# Mutations in a minibinder designed against a DUF2300 domain-containing protein

The target was a DUF2300 domain-containing protein from Burkholderiaceae.

Target sequence: DGLPVAGAQPWLRVQAPRWSVRLAAEPGYETPSLPAVCAISEGRPYADARRNRLYIQRFATEEDRIALAHEYLHLAFARHPRGQDEGFVEATARRLIRGEGLL

Starting binder sequence: STMNEVADRIMDKGIDKYKGRVDPLELFWFMYGVFSEMIEKGASPDEIVEEFKRRVPKIKDPRLRKVMEEVIELAKREFAEDAEAEAAAAQ

The two are predicted to dock like this:
Amino acid sequence: DGLPVAGAQPWLRVQAPRWSVRLAAEPGYETPSLPAVCAISEGRPYADARRNRLYIQRFATEEDRIALAHEYLHLAFARHPRGQDEGFVEATARRLIRGEGLL
Amino acid sequence: STMNEVADRIMDKGIDKYKGRVDPLELFWFMYGVFSEMIEKGASPDEIVEEFKRRVPKIKDPRLRKVMEEVIELAKREFAEDAEAEAAAAQ
Repeated sequence: DGLPVAGAQPWLRVQAPRWSVRLAAEPGYETPSLPAVCAISEGRPYADARRNRLYIQRFATEEDRIALAHEYLHLAFARHPRGQDEGFVEATARRLIRGEGLL
Repeated sequence: STMNEVADRIMDKGIDKYKGRVDPLELFWFMYGVFSEMIEKGASPDEIVEEFKRRVPKIKDPRLRKVMEEVIELAKREFAEDAEAEAAAAQ
């Protein structure tokens, strides 16, 4: 159909190894298996750790990329309490995206 | 497969194959730029391949240009394989 290309899966494939290097020293960080990125038509973005999936609304803007990174970080810190700290997760997601030369 | 799924597969395979020769983020953004614009317009696979052929020679970085020349052939193969799979499924 005429909908925009998702692009989010291949983007995450590129970004995840780079984020792993940047986050290696963060307490609680563990590199997750690369999750599938799926579209969600209703509701907020979320992570499904059981199925190793991330759900996002769109992939068009910097804010969309921050949202995807935010959900990824829930998986990457899943075994540490800070993975449930929305403030930490959001701040970290913003640092990852805004520290990139290309988004 | 939907056009978005085929495009994502092409981008994934291109990144995986060529990440050692060019910056994979630059490669992603170039491919995504073409796919996102053309798919929104409802372009066919042939039209997408022709748009790559139009833009790739204009790439200033010769390393990215060479890789993208190869990606065009990858895209053609992926589109052809998808068309064959779709035809087989329709039988």

All structures and binding outcomes described here were predicted by computation, and none was measured in an experiment.

## Contacts along the target helix

Round 1 changed binder leucine 25 to phenylalanine in helix 2, where the leucine lay against target Val14 and Arg18. The mutation was predicted to yield a much looser binder, and the starting design remained the baseline. The ring kept both contacts and reached target Gln15, but binder Phe28 and Trp29 lost target Phe59 and Arg65, respectively. The extra bulk may have shifted the helix.

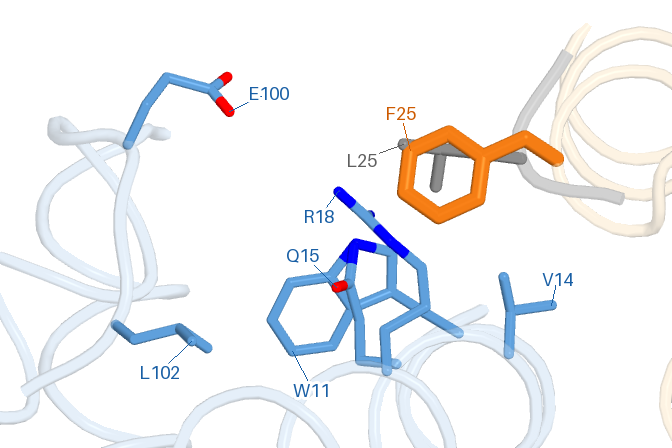
Binder leucine 25 (gray) to phenylalanine (orange), with target residues including Val14, Gln15 and Arg18 in blue. Dashes in these pictures mark polar contacts in a single prediction; only those that persist from model to model count as bonds in the text.

Round 2 combined aspartate 16 to glutamine in binder helix 1 with glutamate 81 to arginine in helix 4. Neither original residue touched the target consistently. After these mutations, the binder was expected to hold the target more tightly, and it became the baseline. Gln16 rested against target Arg13 and hydrogen bonded to it, binder Glu5 gained target Pro4, and Arg81 made no lasting contact. The new contacts or the less negative overall charge may have helped, but neither mutation was tested alone.

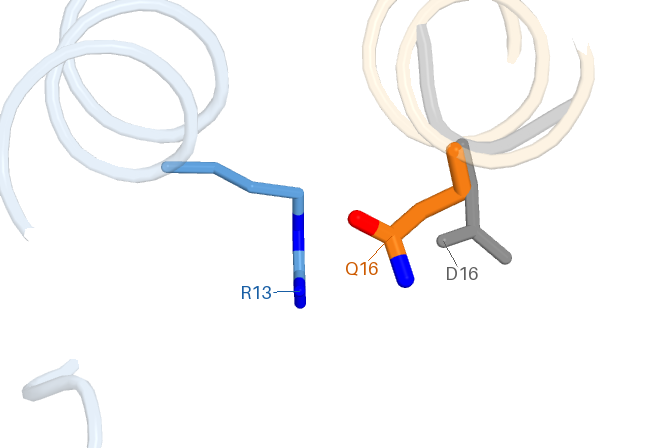
Binder aspartate 16 to glutamine, beside target Arg13.

## Binder helix 1 and the target's loop-to-helix junction

Round 3 changed binder aspartate 8 to glutamate. The aspartate, in helix 1, touched target Ala6 and Pro10 and hydrogen bonded to the backbone of target Gly7. Set against the baseline, the variant showed far inferior predicted binding. Glu8 contacted target Gln9 and Pro10, with its hydrogen bond moved to the Gln9 backbone. Since the charge was unchanged, the extra methylene probably carried the carboxylate past its preferred site.

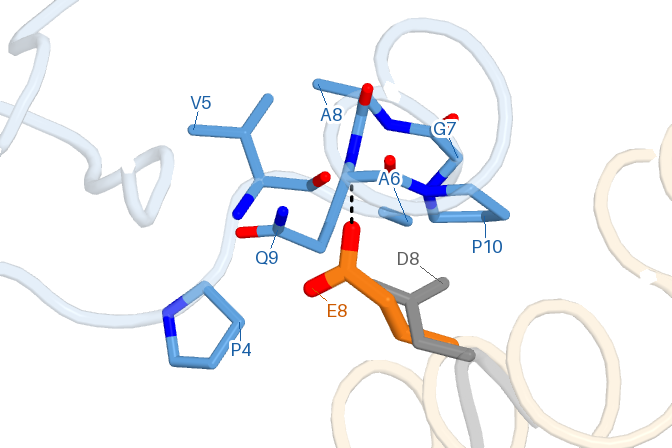
Binder aspartate 8 to glutamate, with target Pro4 through Pro10.

Round 4 changed binder aspartate 8 to alanine, isoleucine 15 to leucine and glutamine 16 to arginine, all in helix 1. On the target, the aspartate had bonded to Gly7, the isoleucine had touched Pro10 and Val14, and the glutamine had bonded to Arg13. In short, much worse binding was predicted. Leu15 kept its partners, but Ala8 touched only target Ala6, and Arg16 put a positive charge beside target Arg13. Both the missing hydrogen bonds and charge repulsion could have contributed.

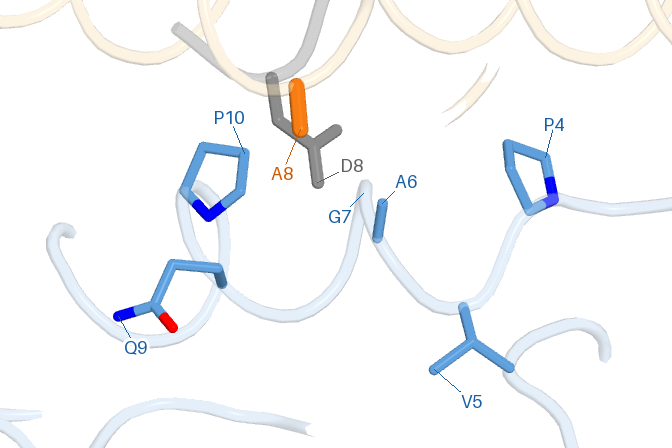
Binder aspartate 8 to alanine, near target Ala6, Gly7 and Pro10.

Round 5 changed binder methionine 11 to isoleucine, at a helix 1 position resting on target Pro10. The computed interface was better than that of the baseline, and the mutation was carried forward. Ile11 still touched that proline, whereas binder Ile15 no longer did. The contacts did not explain the gain, although a less flexible hydrophobic side chain may give up less freedom on binding.

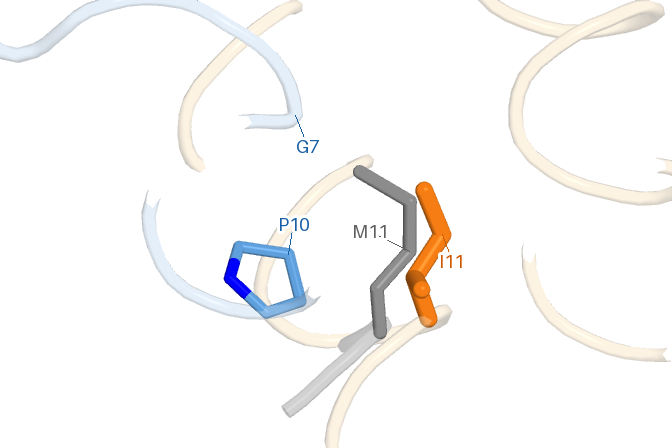
Binder methionine 11 to isoleucine, with target Gly7 and Pro10.

Round 6 changed binder asparagine 4 to aspartate, glutamine 16 to aspartate and alanine 80 to glutamate. In helix 1, the asparagine had touched target Ala6 and the glutamine target Arg13; the alanine, in helix 4, had no stable target partner. The mutations were predicted to yield a far looser binder. Asp4 kept its contact and Asp16 formed a salt bridge with target Arg13, but binder Asp8 lost target Ala6 and binder Phe28 lost target Phe59. A second carboxylate one turn from Asp8 may have been unfavorable, though its effect was not isolated.

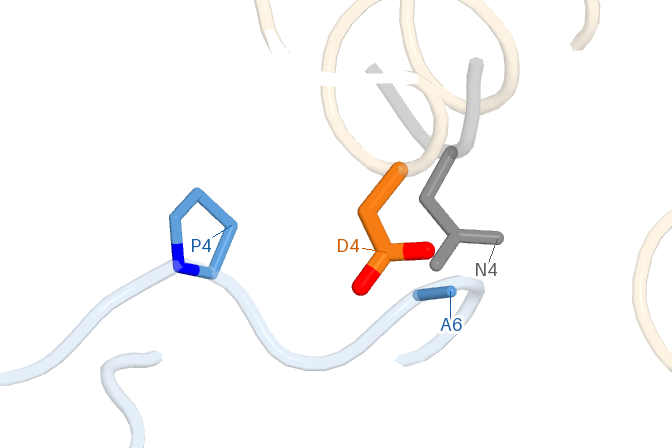
Binder asparagine 4 to aspartate, with target Pro4 and Ala6.

## The face formed by binder helices 1 and 2

Round 7 changed binder aspartate 8 to tyrosine and aspartate 12 to glutamate in helix 1, and tyrosine 32 to histidine in helix 2. Asp8 had bonded to target Gly7, Asp12 had formed a salt bridge with target Arg13, and Tyr32 had covered target Gly7 and Phe59, bonding to the latter's backbone. Afterward, the binder was expected to hold the target far more loosely than the baseline did. No reliable bound arrangement emerged, so new contacts could not be read. A bulky ring in place of the short Asp8 was one plausible cause.

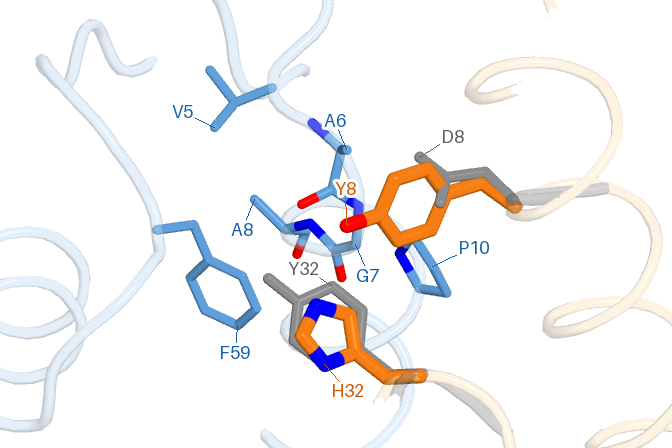
Binder aspartate 8 to tyrosine and tyrosine 32 to histidine, overlaid on the earlier design's pose near target Gly7, Pro10 and Phe59.

Round 8 changed binder glutamate 5 to lysine in helix 1 and proline 24 to asparagine in helix 2. The original residues had touched target Pro4 and Val14, respectively. Compared with the baseline, the variant's modelled binding was inferior. Both contacts persisted, and Asn24 added a hydrogen bond to target Arg18, so the contacts did not account for the decline. The proline may have helped to hold the start of helix 2 in shape.

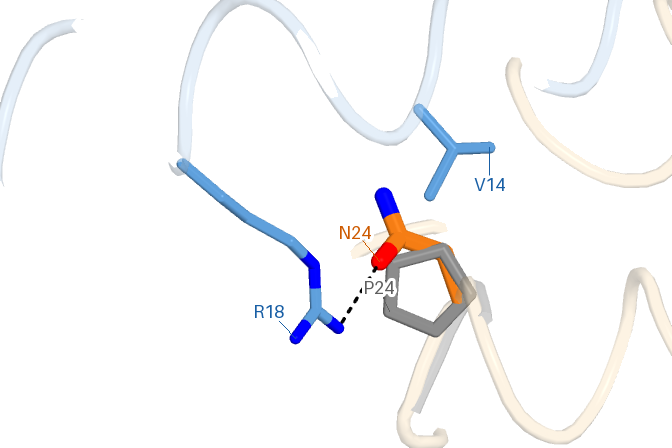
Binder proline 24 to asparagine, with target Val14 and Arg18.

Round 9 changed binder aspartate 12 to phenylalanine, tyrosine 32 to histidine and aspartate 82 to glutamate. Asp12 had paired with target Arg13 and Tyr32 had met target Gly7 and Phe59, while Asp82, in helix 4, had no persistent target contact. The prediction, in brief, was much worse binding. The variant could not be placed on the target with confidence. Histidine may have been too short and polar to replace the tyrosine, or the ring at position 12 may have fitted poorly.

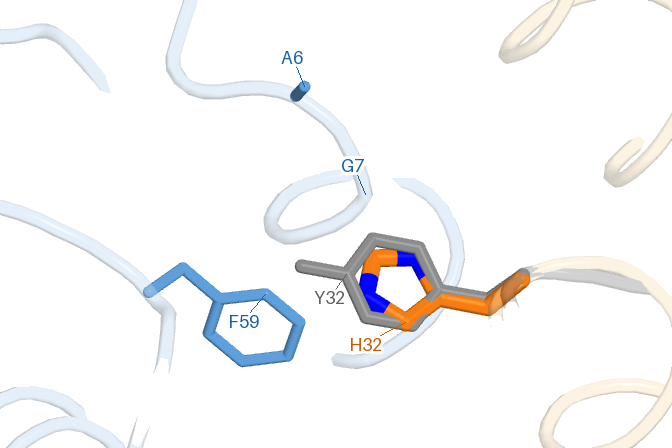
Binder tyrosine 32 to histidine, superimposed on the earlier pose with target Ala6, Gly7 and Phe59.

Round 10 changed binder aspartate 12 to methionine, glutamine 16 to aspartate and lysine 76 to arginine. The first two residues had contacted target Arg13; the lysine, in helix 4, had no regular target partner. The predicted interface improved on that of the baseline, and all three mutations were kept. Met12 spread across target Gln9, Pro10, Arg13 and Leu34, and Asp16 took over the salt bridge to Arg13. Binder Ile15 regained target Pro10, binder Lys19 came near the like-charged target Arg13, and Arg76 made no lasting contact. The combination probably added nonpolar packing without sacrificing the charge pair, though no single mutation could be credited.

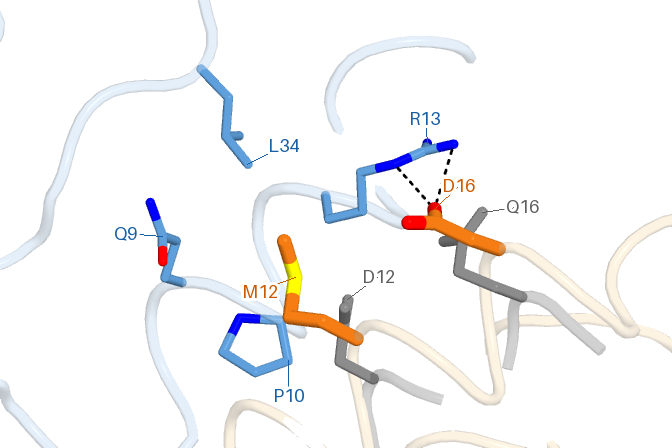
Binder aspartate 12 to methionine and glutamine 16 to aspartate, with target Gln9, Pro10, Arg13 and Leu34.

## Binder side chains around target Pro10

Round 11 changed binder aspartate 8 to asparagine. The aspartate still touched target Ala6 and Pro10 and bonded to the target Gly7 backbone. This mutation was predicted to yield a much looser binder. Asn8 stayed against target Pro10 but bonded to the backbone of target Ala6 instead. Binder Asn4 and Glu5 lost their contacts, although binder Trp29 and Tyr32 gained others. Because asparagine and aspartate are nearly equal in size, the site appeared to favor the carboxylate itself, a strong acceptor for backbone NH groups.

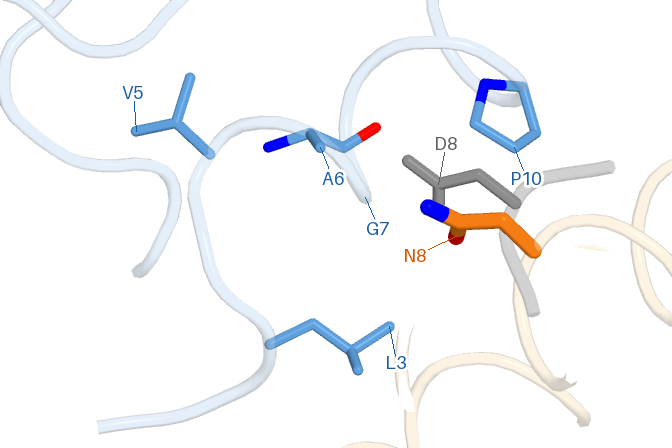
Binder aspartate 8 to asparagine, near target Ala6, Gly7 and Pro10.

Round 12 changed binder asparagine 4 to aspartate and isoleucine 11 to glutamate, replacing residues that had touched target Ala6 and Pro10, respectively. After these mutations, the binder's expected hold on the target was far looser than the baseline's. Its position in the complex was uncertain. Both new acids would lie about a turn from binder Asp8, and one replaced a nonpolar contact, so crowded or buried charge was a possible explanation.

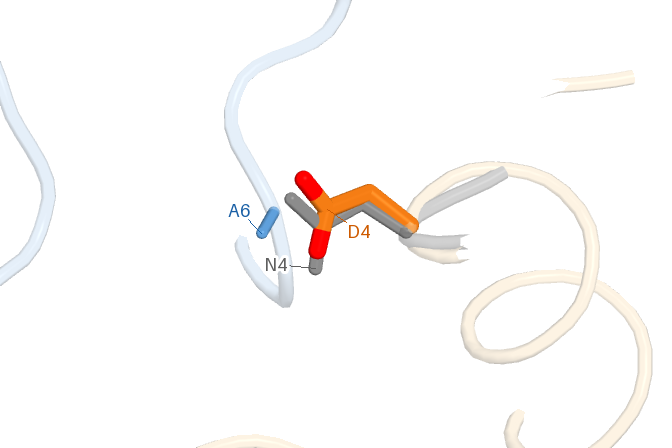
Binder asparagine 4 to aspartate, laid over the earlier pose beside target Ala6.

Round 13 changed binder aspartate 8 to histidine, again replacing the hydrogen-bond partner of target Gly7. Against the baseline, the variant's computed binding was far inferior. No dependable model of the complex resulted. The larger, mostly neutral imidazole probably could not reproduce the fit of a short carboxylate against the target backbone.

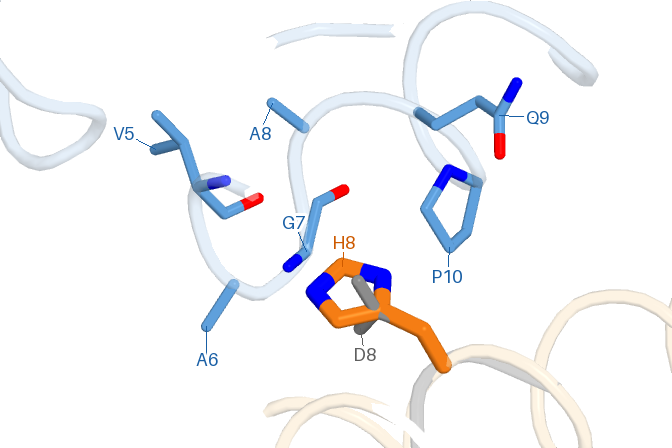
Binder aspartate 8 to histidine, overlaid on the earlier pose with target Val5 through Pro10.

Round 14 changed binder methionine 12 to phenylalanine, glutamate 37 to serine and arginine 76 to lysine. The methionine had spanned target Gln9, Pro10, Arg13 and Leu34; the other two, in helices 2 and 4, had not engaged the target consistently. In short, binding was expected to be much worse. The bound geometry was unresolved. A rigid ring may have been unable to follow a surface that suited flexible methionine, in keeping with round 9, but phenylalanine came with other mutations both times.

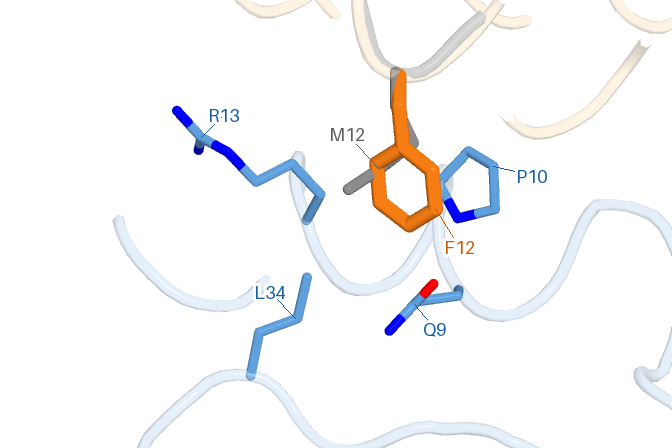
Binder methionine 12 to phenylalanine, placed on the earlier pose with target Gln9, Pro10, Arg13 and Leu34.

Round 15 changed binder isoleucine 15 to aspartate, where the isoleucine had lain against target Pro10 and Val14. The modelled interface was worse than that of the baseline. Asp15 only grazed target Arg13 and Val14, and binder Met12 lost target Leu34 while gaining a backbone hydrogen bond with target Arg13. A short, charged side chain was probably a poor cover for this nonpolar patch.

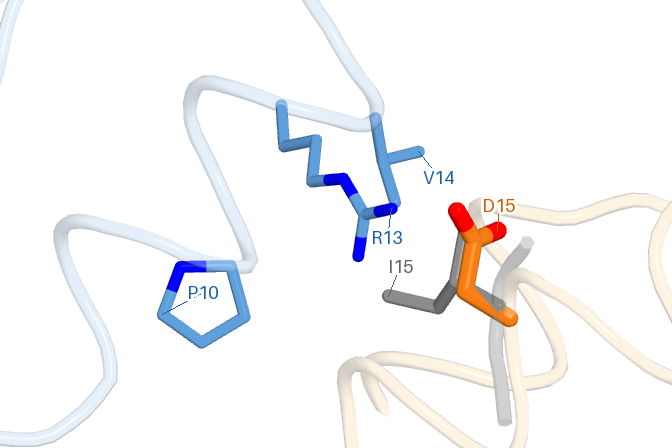
Binder isoleucine 15 to aspartate, with target Pro10, Arg13 and Val14.

## The target loops around Pro4, Gly7 and Phe59

Round 16 changed binder aspartate 8 to glutamate and tyrosine 32 to leucine. The aspartate had bonded to target Gly7, and the tyrosine had rested on target Gly7 and Phe59. The pair was predicted to yield a far looser binder. No trustworthy placement was obtained. Glutamate alone had been damaging in round 3, so any further cost of losing the aromatic ring could not be separated.

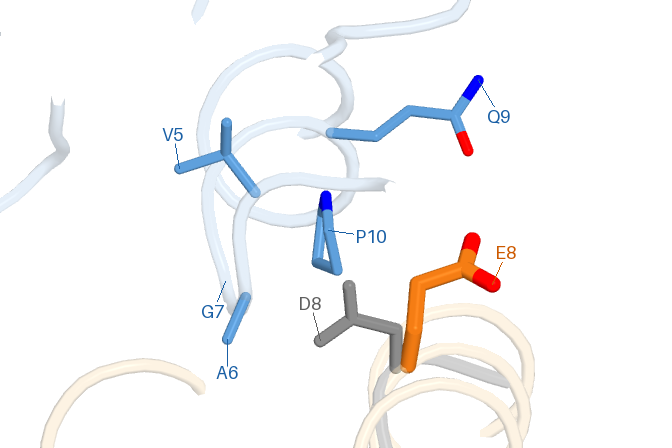
Binder aspartate 8 to glutamate, superimposed on the earlier pose near target Gly7, Gln9 and Pro10.

Round 17 changed binder glutamate 5 to proline, at the position touching target Pro4. With this mutation, the binder was expected to hold the target much more loosely than the baseline did. The complex was too uncertain for contacts to be assigned. Proline lacks a backbone NH and may have distorted the early part of helix 1, which presents binder Asn4 and Asp8.

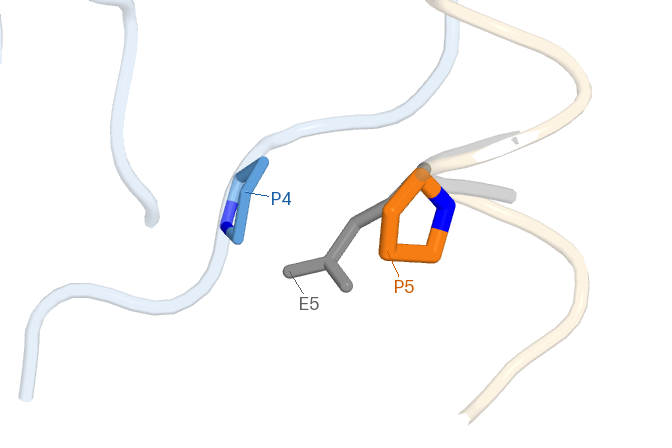
Binder glutamate 5 to proline, laid over the earlier pose beside target Pro4.

Round 18 changed binder aspartate 16 to phenylalanine, phenylalanine 28 to isoleucine and tyrosine 32 to serine. Asp16 had paired with target Arg13. In helix 2, Phe28 had sat among target Gly7, Pro10, Trp11 and Phe59, sharing Gly7 and Phe59 with binder Tyr32. Set against the baseline, the variant was far inferior in predicted binding. Phe16 found no steady partner, Ile28 exchanged target Gly7 and Phe59 for Val14, and Ser32 kept target Phe59 and bonded to target Arg65. Binder Ile15 also lost its contacts. Removing the salt bridge and both rings over target Gly7 probably outweighed the new interactions.

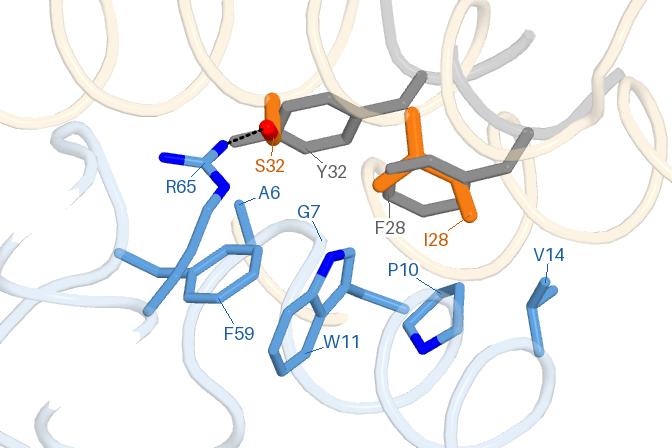
Binder phenylalanine 28 to isoleucine and tyrosine 32 to serine, near target Gly7, Pro10, Trp11, Phe59 and Arg65.

Round 19 changed binder lysine 19 to arginine and phenylalanine 28 to tryptophan. The lysine, in helix 1, had been near target Arg13, and the phenylalanine had contacted target Gly7, Pro10, Trp11 and Phe59. Put briefly, much worse binding was predicted. No convincing binding mode was found. The indole may have been too large for the site, although the arginine, which kept a positive charge at position 19, could not be ruled out.

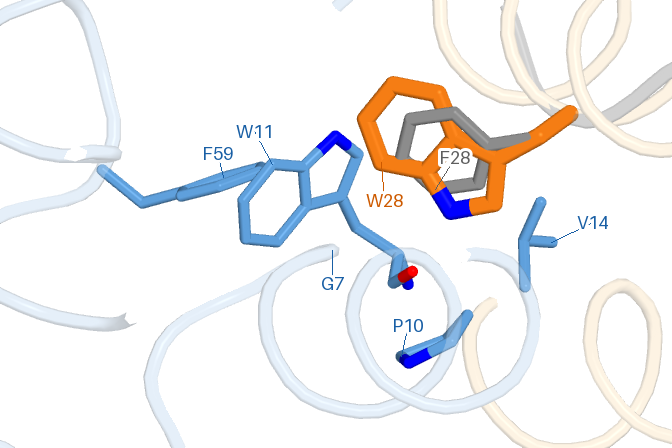
Binder phenylalanine 28 to tryptophan, overlaid on the earlier pose with target Gly7, Pro10, Trp11, Val14 and Phe59.

## The interface as a whole

The best design was that of round 10, with far better predicted binding than the start. Its net mutations were methionine 11 to isoleucine, aspartate 12 to methionine, lysine 76 to arginine and glutamate 81 to arginine; position 16 had returned to aspartate.

Final binder sequence: STMNEVADRIIMKGIDKYKGRVDPLELFWFMYGVFSEMIEKGASPDEIVEEFKRRVPKIKDPRLRKVMEEVIELARREFARDAEAEAAAAQ

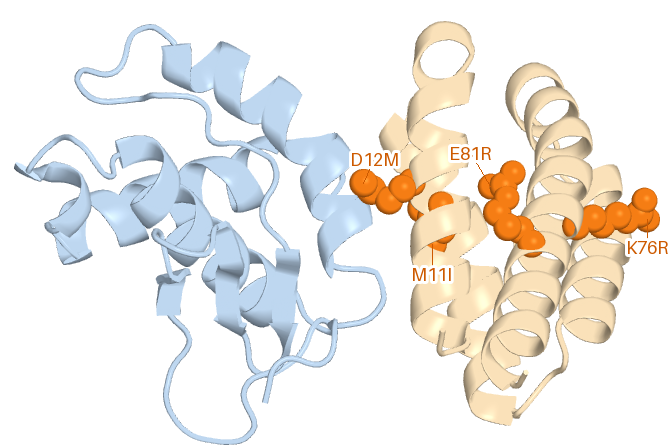
The final complex, with the target in pale blue, the binder in pale orange and side chains that differ from the start as orange spheres.

The predictions most clearly favored aspartate at binder position 8, bonded to the backbone of target Gly7. Glutamate, asparagine and histidine each fared much worse alone, suggesting that both length and charge mattered. Around target Pro10, they favored nonpolar binder side chains: isoleucine at 11 and 15, and methionine at 12, accompanied by aspartate at 16 to pair with target Arg13. Binder Asp23 paired with target Arg18 and binder Trp29 met target Leu103, but neither was varied.

In binder helix 2, the predictions favored leucine over phenylalanine at 25, against target Val14 and Arg18. They also favored keeping binder Pro24, along with the rings of Phe28 and Tyr32 over target Gly7 and Phe59, although that evidence came only from combined mutations. The changes to avoid were replacement of binder Asp8, proline at 5, aspartate at 15 and a bulky ring at 25. Less certainly, the predictions also disfavored acids at 4 and 11, phenylalanine at 12 and a positive charge at 16.